# Minibinder variants against an anaerobic benzoate catabolism regulator

The target is the anaerobic benzoate catabolism transcriptional regulator from Bacillota.

Target sequence: MQDELRWVADSIRTLRKAKGMTQEQLAEKAEISASQLAKIETYIRVVGMKTYVKLLTAMNISVKDFFTYSDRSSQEITLQDQIGHLFHDCDEKELTLLLCSIDGIKKGIRQYEKL

Starting binder: SLPMFLAPTFIRFANIFMWLARDYPGIRRQADDVRRELEELRRSGNIDGDKLAELVQRLLDVEQKIEDAQ

Structure prediction before any mutation:
Amino acid sequence: MQDELRWVADSIRTLRKAKGMTQEQLAEKAEISASQLAKIETYIRVVGMKTYVKLLTAMNISVKDFFTYSDRSSQEITLQDQIGHLFHDCDEKELTLLLCSIDGIKKGIRQYEKL
Amino acid sequence: SLPMFLAPTFIRFANIFMWLARDYPGIRRQADDVRRELEELRRSGNIDGDKLAELVQRLLDVEQKIEDAQ
Repeated sequence: MQDELRWVADSIRTLRKAKGMTQEQLAEKAEISASQLAKIETYIRVVGMKTYVKLLTAMNISVKDFFTYSDRSSQEITLQDQIGHLFHDCDEKELTLLLCSIDGIKKGIRQYEKL
Repeated sequence: SLPMFLAPTFIRFANIFMWLARDYPGIRRQADDVRRELEELRRSGNIDGDKLAELVQRLLDVEQKIEDAQ
């Protein structure tokens, strides 16, 4: 219970900061007081789901966009599924080697693209 | 990232509602049904925004039913 409530409160703070909004700006758009929002973000006031959805709306976050980084043509999501299926029959040793190898490749690609 | 917080967040609301509705088996089952569908949606790589909006609305309905029962 307490971990669920903390996660919900943390998500509001994280999303607000990601949108570059102050507590005052978000509170105004969501039609709640800045004091109430501050209490929600610090676990003093429990946020209900209705209020949570109002906060998302005030941040211009559509629930439909929640799962899509790259719109409905999310080939990236499809590729992630395909990658997951490659590991379906792997034992623990194979997964460990794959994780280490993939992490190294990923880091190399990102370093090259910086140049 | 933003999507990483929203999917777990609605699953966490479903868990909260299951605990709050522990004495109301019909309401508790409705919350559990939504939780399972949210978990399946998160695990699939095929994000359906219309389905997510439906699940969120169903959780809002569960919240209202809990309030009405108390």

All structures and binding effects described here are computed rather than measured.

## 1. F10V/D50E

In the starting binder, the first working design, Phe10 in helix 1 packs against target Met49, Tyr52 and Val63, and Asp50 in helix 3 forms a salt bridge with target Lys64. The F10V/D50E variant is predicted to bind the target worse and is dropped.

The binder shifts, with Val10 meeting target Phe67 instead and Glu50 finding no stable partner. Valine may be too small to fill the ring's hydrophobic site, though the two substitutions are not separated here.

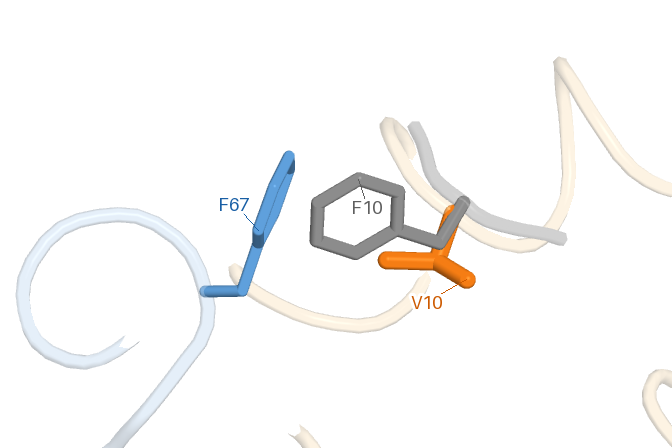
F10V near target Phe67, with the old binder overlaid on the new pose, the old side chain gray, the new one orange and the target residue blue. The close-ups each come from a single predicted structure, whose polar contacts are dashed; the text counts only contacts that most of the models share.

## 2. L60T

Binder Leu60 in helix 3 rests on target Met49 and Lys50. Carrying L60T, the binder is expected to be weaker than the working design, so leucine stays.

Thr60 still reaches target Lys50 but loses Met49. A shorter, more polar side chain probably covers the methionine less well.

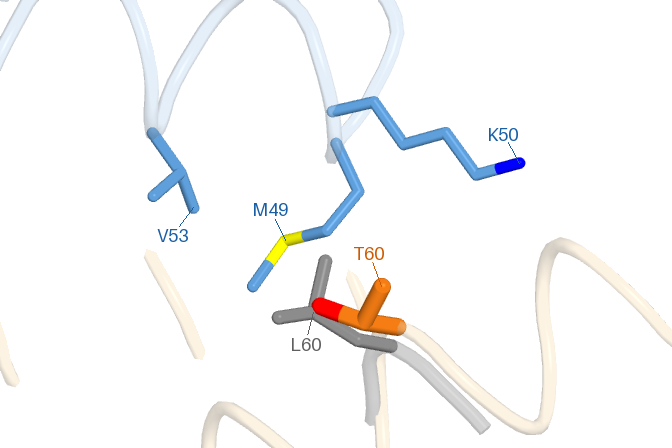
L60T beside target Met49, Lys50 and Val53.

## 3. I47V

Ile47, in the binder loop before helix 3, lies against target Phe67. With I47V, predicted binding stays put, and isoleucine is retained.

Val47 keeps that contact, suggesting that the extra methyl group adds little. Binder Gln64 loses its hydrogen bond to target Lys50 at no evident cost.

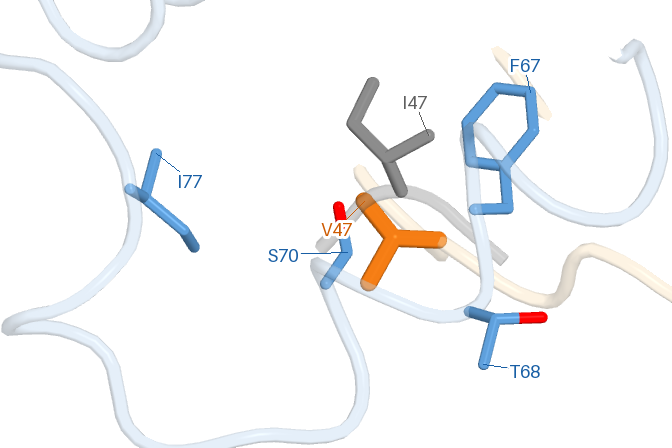
I47V with target Phe67, Thr68, Ser70 and Ile77.

## 4. D50G

This substitution removes the binder carboxylate that pairs with target Lys64. For this binder, D50G is modelled as binding-neutral and is not adopted.

The Gly50 backbone forms a hydrogen bond with target Asp71, while nearby packing on target Val63 and Lys64 thins. Either the salt bridge matters little or the new bond offsets the losses.

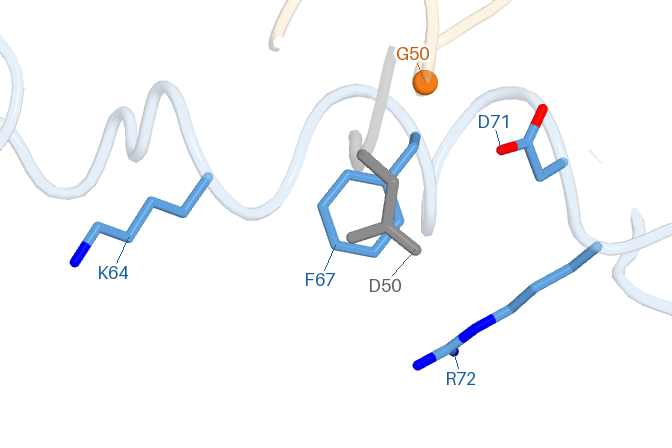
D50G among target Lys64, Phe67, Asp71 and Arg72.

## 5. I47M/E63R

Binder Ile47 contacts target Phe67, while Glu63 in helix 3 touches target Met49 and hydrogen-bonds to the backbone of Met49 and Lys50. I47M/E63R is predicted to make the binder much looser than the working design and is discarded.

The complex cannot be modelled reliably. A carboxylate can accept hydrogen bonds from backbone amides and arginine's side chain cannot, which may explain the loss, although I47M could contribute.

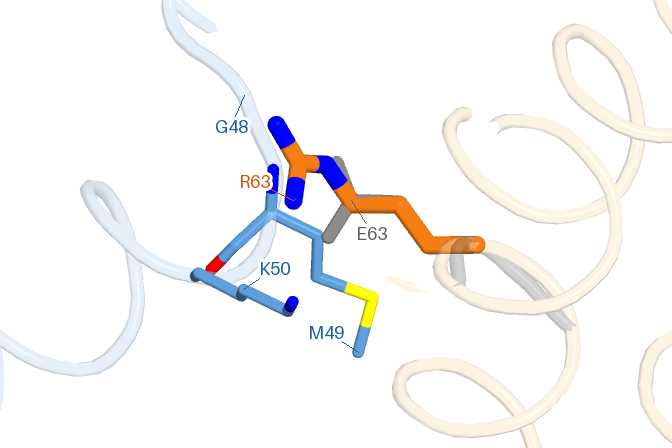
E63R laid onto the earlier design's pose, beside target Gly48, Met49 and Lys50.

## 6. S44T

Binder Ser44 in helix 2 has no lasting contact with the target. The S44T variant is computed to bind about equally well, and serine stays.

Thr44 also remains off the interface, so its added methyl presumably has nothing on the target to engage.

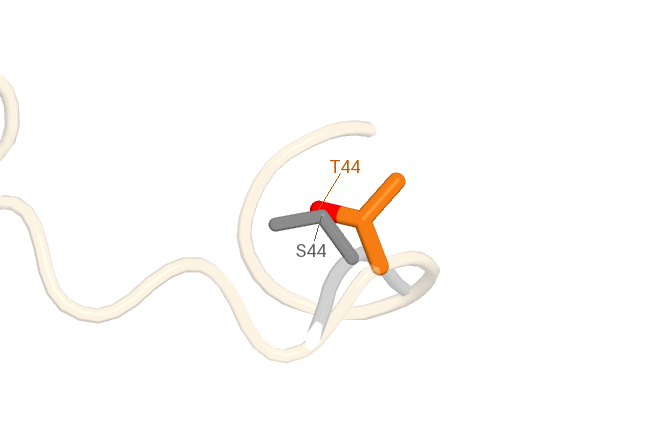
S44T, with the old binder overlaid on the new pose and no target residue near enough to draw.

## 7. P8I/E63L

Binder Pro8 in helix 1 grazes target Trp7, and binder Glu63 bonds to the target backbone at Met49 and Lys50. Carrying P8I/E63L, the binder is predicted to be far weaker, and the pair is rejected.

No dependable binding arrangement emerges. Leucine cannot replace glutamate's hydrogen bonds, a loss shared with variant 5. This points to Glu63, though neither variant changes it alone.

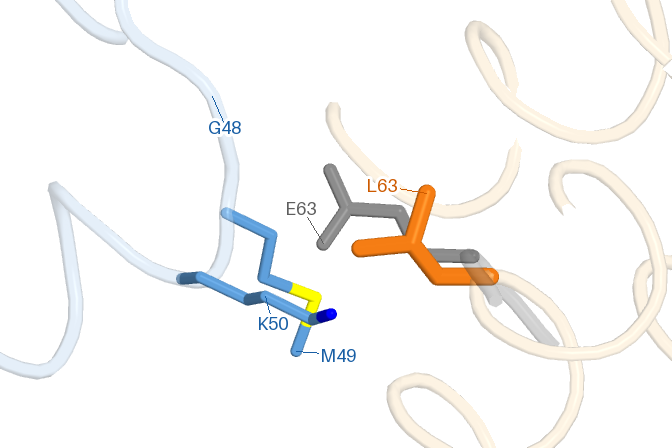
E63L with target Gly48, Met49 and Lys50.

## 8. R12M

Binder Arg12 in helix 1 lies along target Glu4 and Trp7 and forms a salt bridge with Glu4. With R12M, modelled binding goes down, so arginine is kept.

Met12 touches target Glu4 and Val8, giving up both the charge pair and Trp7. Binder Ile16 and Gln64 also lose contact with target Glu4 and Lys50, respectively. The cost may reflect these losses together rather than the salt bridge alone.

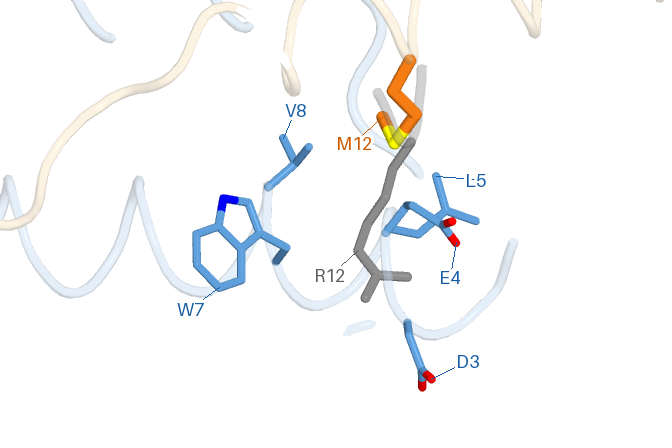
R12M near target Asp3, Glu4, Leu5, Trp7 and Val8.

## 9. L60Q

Glutamine replaces the binder leucine that covers target Met49 and Lys50. For this binder, L60Q is expected to hinder binding and is set aside.

The variant's placement is too uncertain to assign contacts. Since both threonine and the longer glutamine fall short, the site probably favors hydrophobic character and not merely reach.

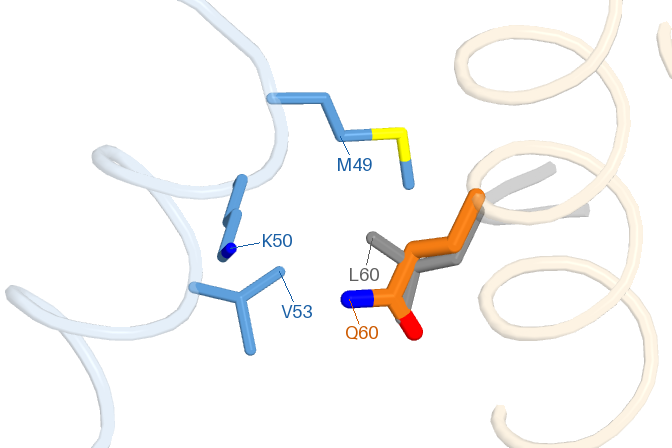
L60Q beside target Met49, Lys50 and Val53.

## 10. F13N

Binder Phe13 in helix 1 sits among target Val8, Gly48, Met49 and Tyr52. F13N gives a far looser binder in the prediction, so phenylalanine stays.

The binder no longer has a well-defined position on the target. Small, polar asparagine likely leaves this largely nonpolar pocket unfilled, and it is also less suited to a helix.

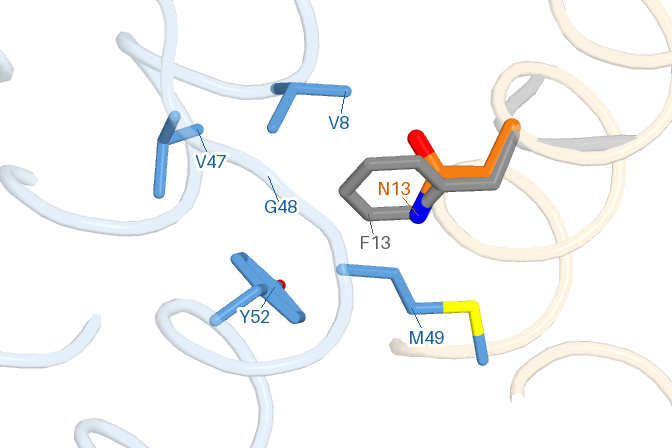
F13N laid onto the earlier design's pose, among target Val8, Val47, Gly48, Met49 and Tyr52.

## 11. F13L/L59V

Binder Phe13 occupies that same pocket, and Leu59 in helix 3 also touches target Met49. The F13L/L59V variant is predicted to bind far worse and is dropped.

Its contacts cannot be read with confidence. Both replacements remain hydrophobic, so size and shape around target Met49 appear to matter too. How the loss divides between them is unknown.

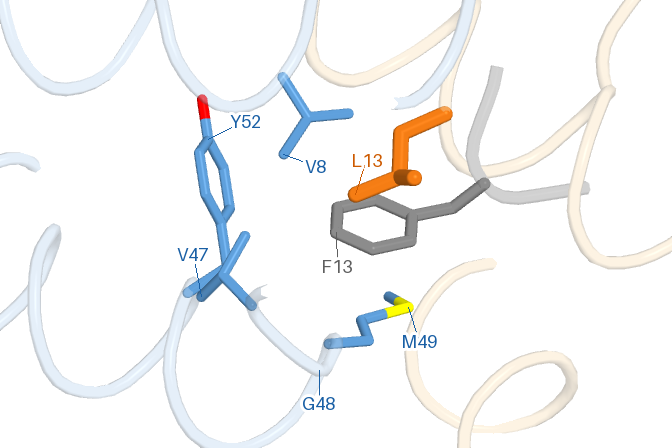
F13L laid onto the earlier design's pose, with target Val8, Gly48, Met49 and Tyr52.

## 12. F10V/R12F

Binder Phe10 contacts target Met49, Tyr52 and Val63, while binder Arg12 engages target Glu4 and Trp7. Carrying F10V/R12F, the binder is computed to be much weaker, and neither substitution is kept.

There is no trustworthy model of the complex. Shrinking position 10 and replacing arginine may compound the problems suggested by variants 1 and 8.

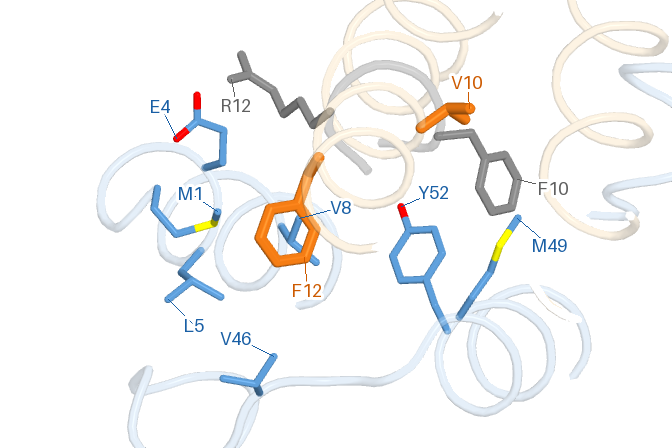
F10V and R12F with target residues including Glu4, Val8, Met49 and Tyr52.

## 13. L6V/A7L

In binder helix 1, Leu6 packs against target Leu56 and Phe66, and its neighbor Ala7 just brushes that phenylalanine. With L6V/A7L, predicted binding holds about level, and the working design is unchanged.

Neither new side chain keeps a steady target contact, and binder Arg12 loses its salt bridge, while binder Thr9 gains target Val8. The contacts do not readily explain why so much is tolerated.

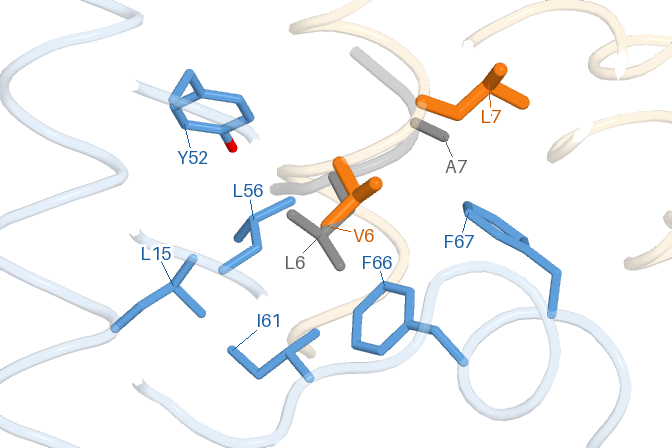
L6V and A7L near target Leu15, Tyr52, Leu56, Ile61, Phe66 and Phe67.

## 14. D50T

Threonine replaces binder Asp50, the charged partner of target Lys64. For this binder, D50T is predicted to be binding-neutral and is not carried forward.

Thr50 only skims the lysine, and binder Arg12 and Asn15 lose their polar bonds to target Glu4. Together with D50G, this suggests that the Asp50 salt bridge is dispensable, as charge pairs exposed to water often are.

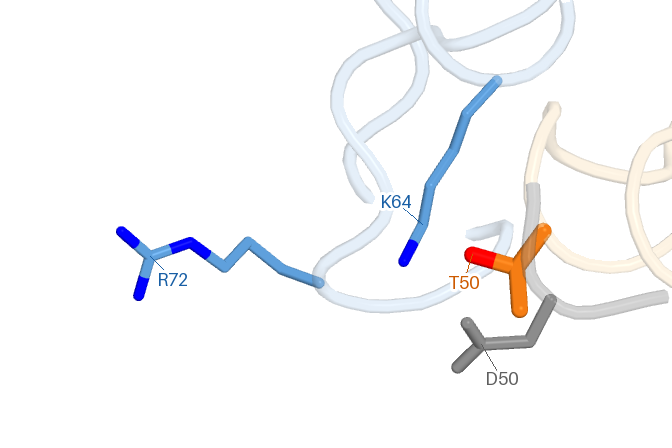
D50T beside target Lys64 and Arg72.

## 15. P8Q/A53E

Binder Pro8 has only glancing contact with target Trp7, and Ala53 in helix 3 rests against target Lys64. P8Q/A53E is expected to make the binder far tighter, and this variant becomes the working design.

Gln8 now packs against target Trp7, while Glu53 keeps the contact with target Lys64 without a modelled salt bridge. Glutamine offers the indole more surface, and removing proline may also steady helix 1. The longer side chain at 53 could help as well, so neither substitution earns sole credit.

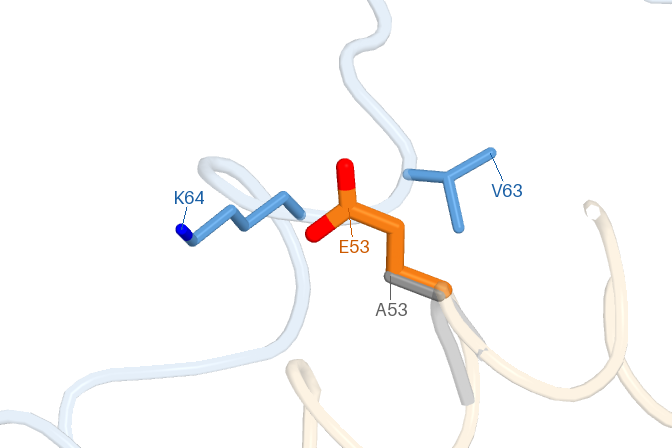
A53E near target Val63 and Lys64, with the old binder overlaid on the new pose.

## 16. W19Y/L20F

In binder helix 1, Trp19 touches target Met1, while the adjacent Leu20 has no regular target partner. The W19Y/L20F variant is modelled to bind about as well as the new working design and is not adopted.

Tyr19 preserves the methionine contact, and Phe20 adds none. A smaller aromatic ring seems sufficient at position 19.

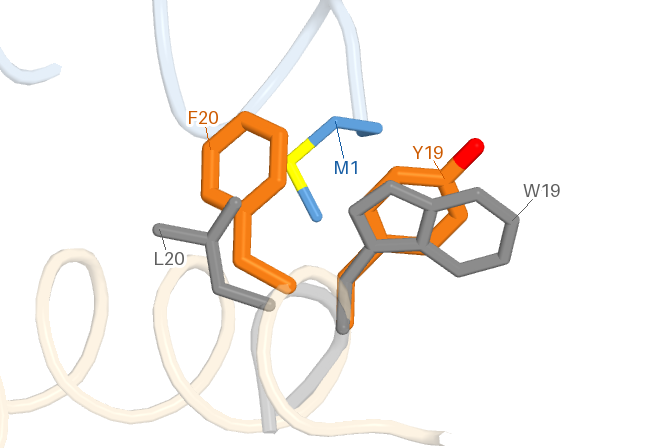
W19Y and L20F with target Met1.

## 17. E53K

This substitution reverses the charge of binder Glu53, which lies against target Lys64. Carrying E53K, the binder is predicted to be little different, so glutamate stays.

Lys53 leans on target Val63 instead. Negative charge here is therefore unlikely to explain the gain in variant 15, and either side chain may serve through its aliphatic stem.

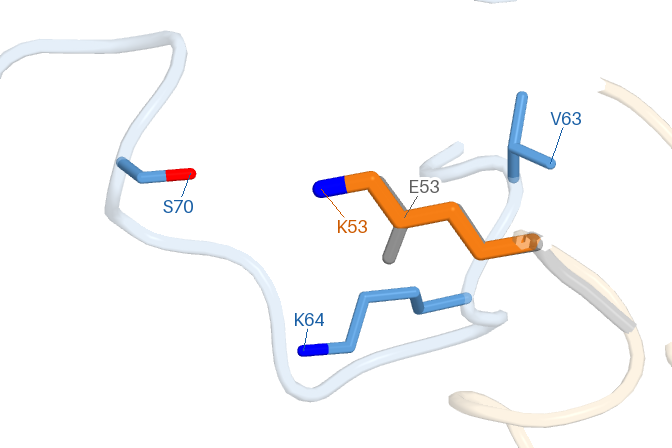
E53K near target Val63, Lys64 and Ser70, with the old binder overlaid on the new pose.

## 18. P3A/E53L

Binder Pro3, early in helix 1, contacts target Phe66 and Phe67, and binder Glu53 contacts target Lys64. With P3A/E53L, computed binding stays roughly put, and the working design stands.

Ala3 retains only target Phe67, while Leu53 spans target Val63 and Lys64. Both positions look permissive, although a loss at one could mask a gain at the other.

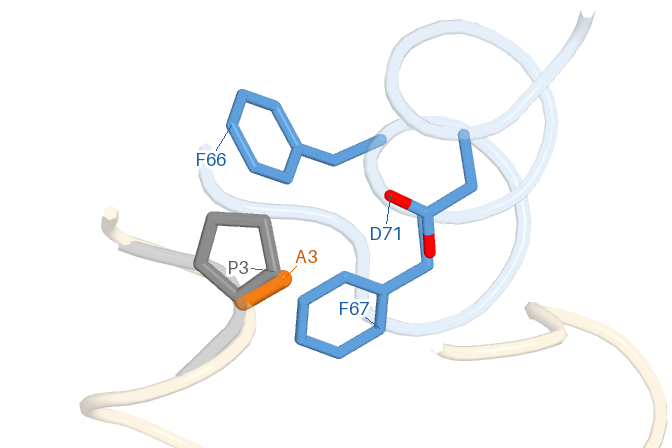
P3A with target Phe66, Phe67 and Asp71.

## 19. N46V

Asn46, in the binder loop before helix 3, makes no persistent target contact. For this binder, N46V is predicted to help binding, and it joins the working design.

Val46 itself only brushes target Phe67, Thr68 and Tyr69. However, new backbone-to-backbone hydrogen bonds join binder Ile47 to target Thr68 and binder Gly49 to target Phe66, and binder Leu60 gains target Val53. Valine favors extended backbones, so it may shape the binder loop to pair with the target loop.

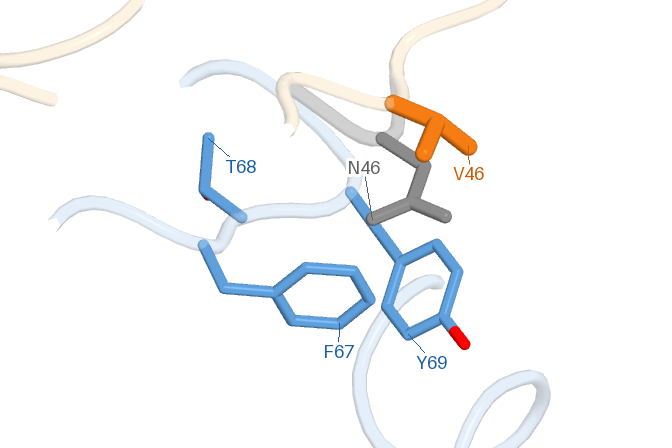
N46V beside target Phe67, Thr68 and Tyr69, with the old binder overlaid on the new pose.

## The final design

The best design carries P8Q/N46V/A53E. Its interface is modelled with confidence, and it is predicted to bind far better than the starting binder.

Final sequence: SLPMFLAQTFIRFANIFMWLARDYPGIRRQADDVRRELEELRRSGVIDGDKLEELVQRLLDVEQKIEDAQ

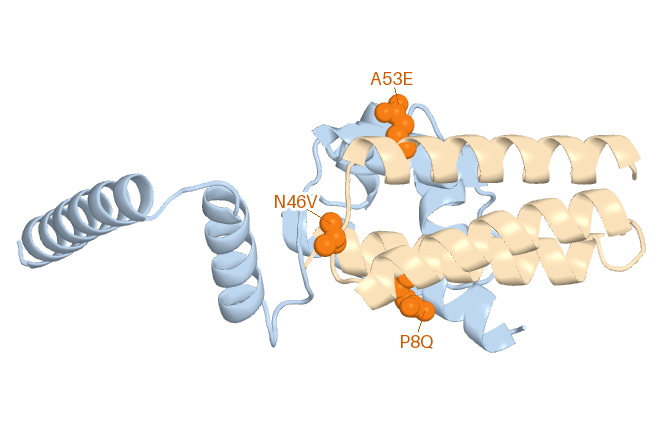
The whole final complex, with the target pale blue, the binder pale orange and the side chains changed by P8Q/N46V/A53E as orange spheres.

## What this target wants from a binder

The predictions favor bulky hydrophobic side chains around target Met49 and Tyr52. Binder Phe13 and Leu60 have direct support from single substitutions, while Phe10 and Leu59 are implicated only through paired ones. Paired substitutions also suggest keeping Glu63, whose carboxylate meets the target backbone at Met49 and Lys50.

Near target Glu4 and Trp7, the predictions favor binder Arg12 and, when introduced together with Glu53 on helix 3, Gln8. Valine is preferred to asparagine at binder position 46, apparently because it encourages backbone pairing with the target loop from Phe66 to Ser70.

Binder positions 3, 6, 7, 19, 20, 44, 50 and 53 tolerate at least some change, as does position 47 with valine, and charge at 50 or 53 seems to matter little. The predictions argue against polar residues at 13 or 60, smaller side chains around target Met49, a nonpolar replacement for binder Arg12, and removal of the hydrogen-bond acceptor at binder position 63.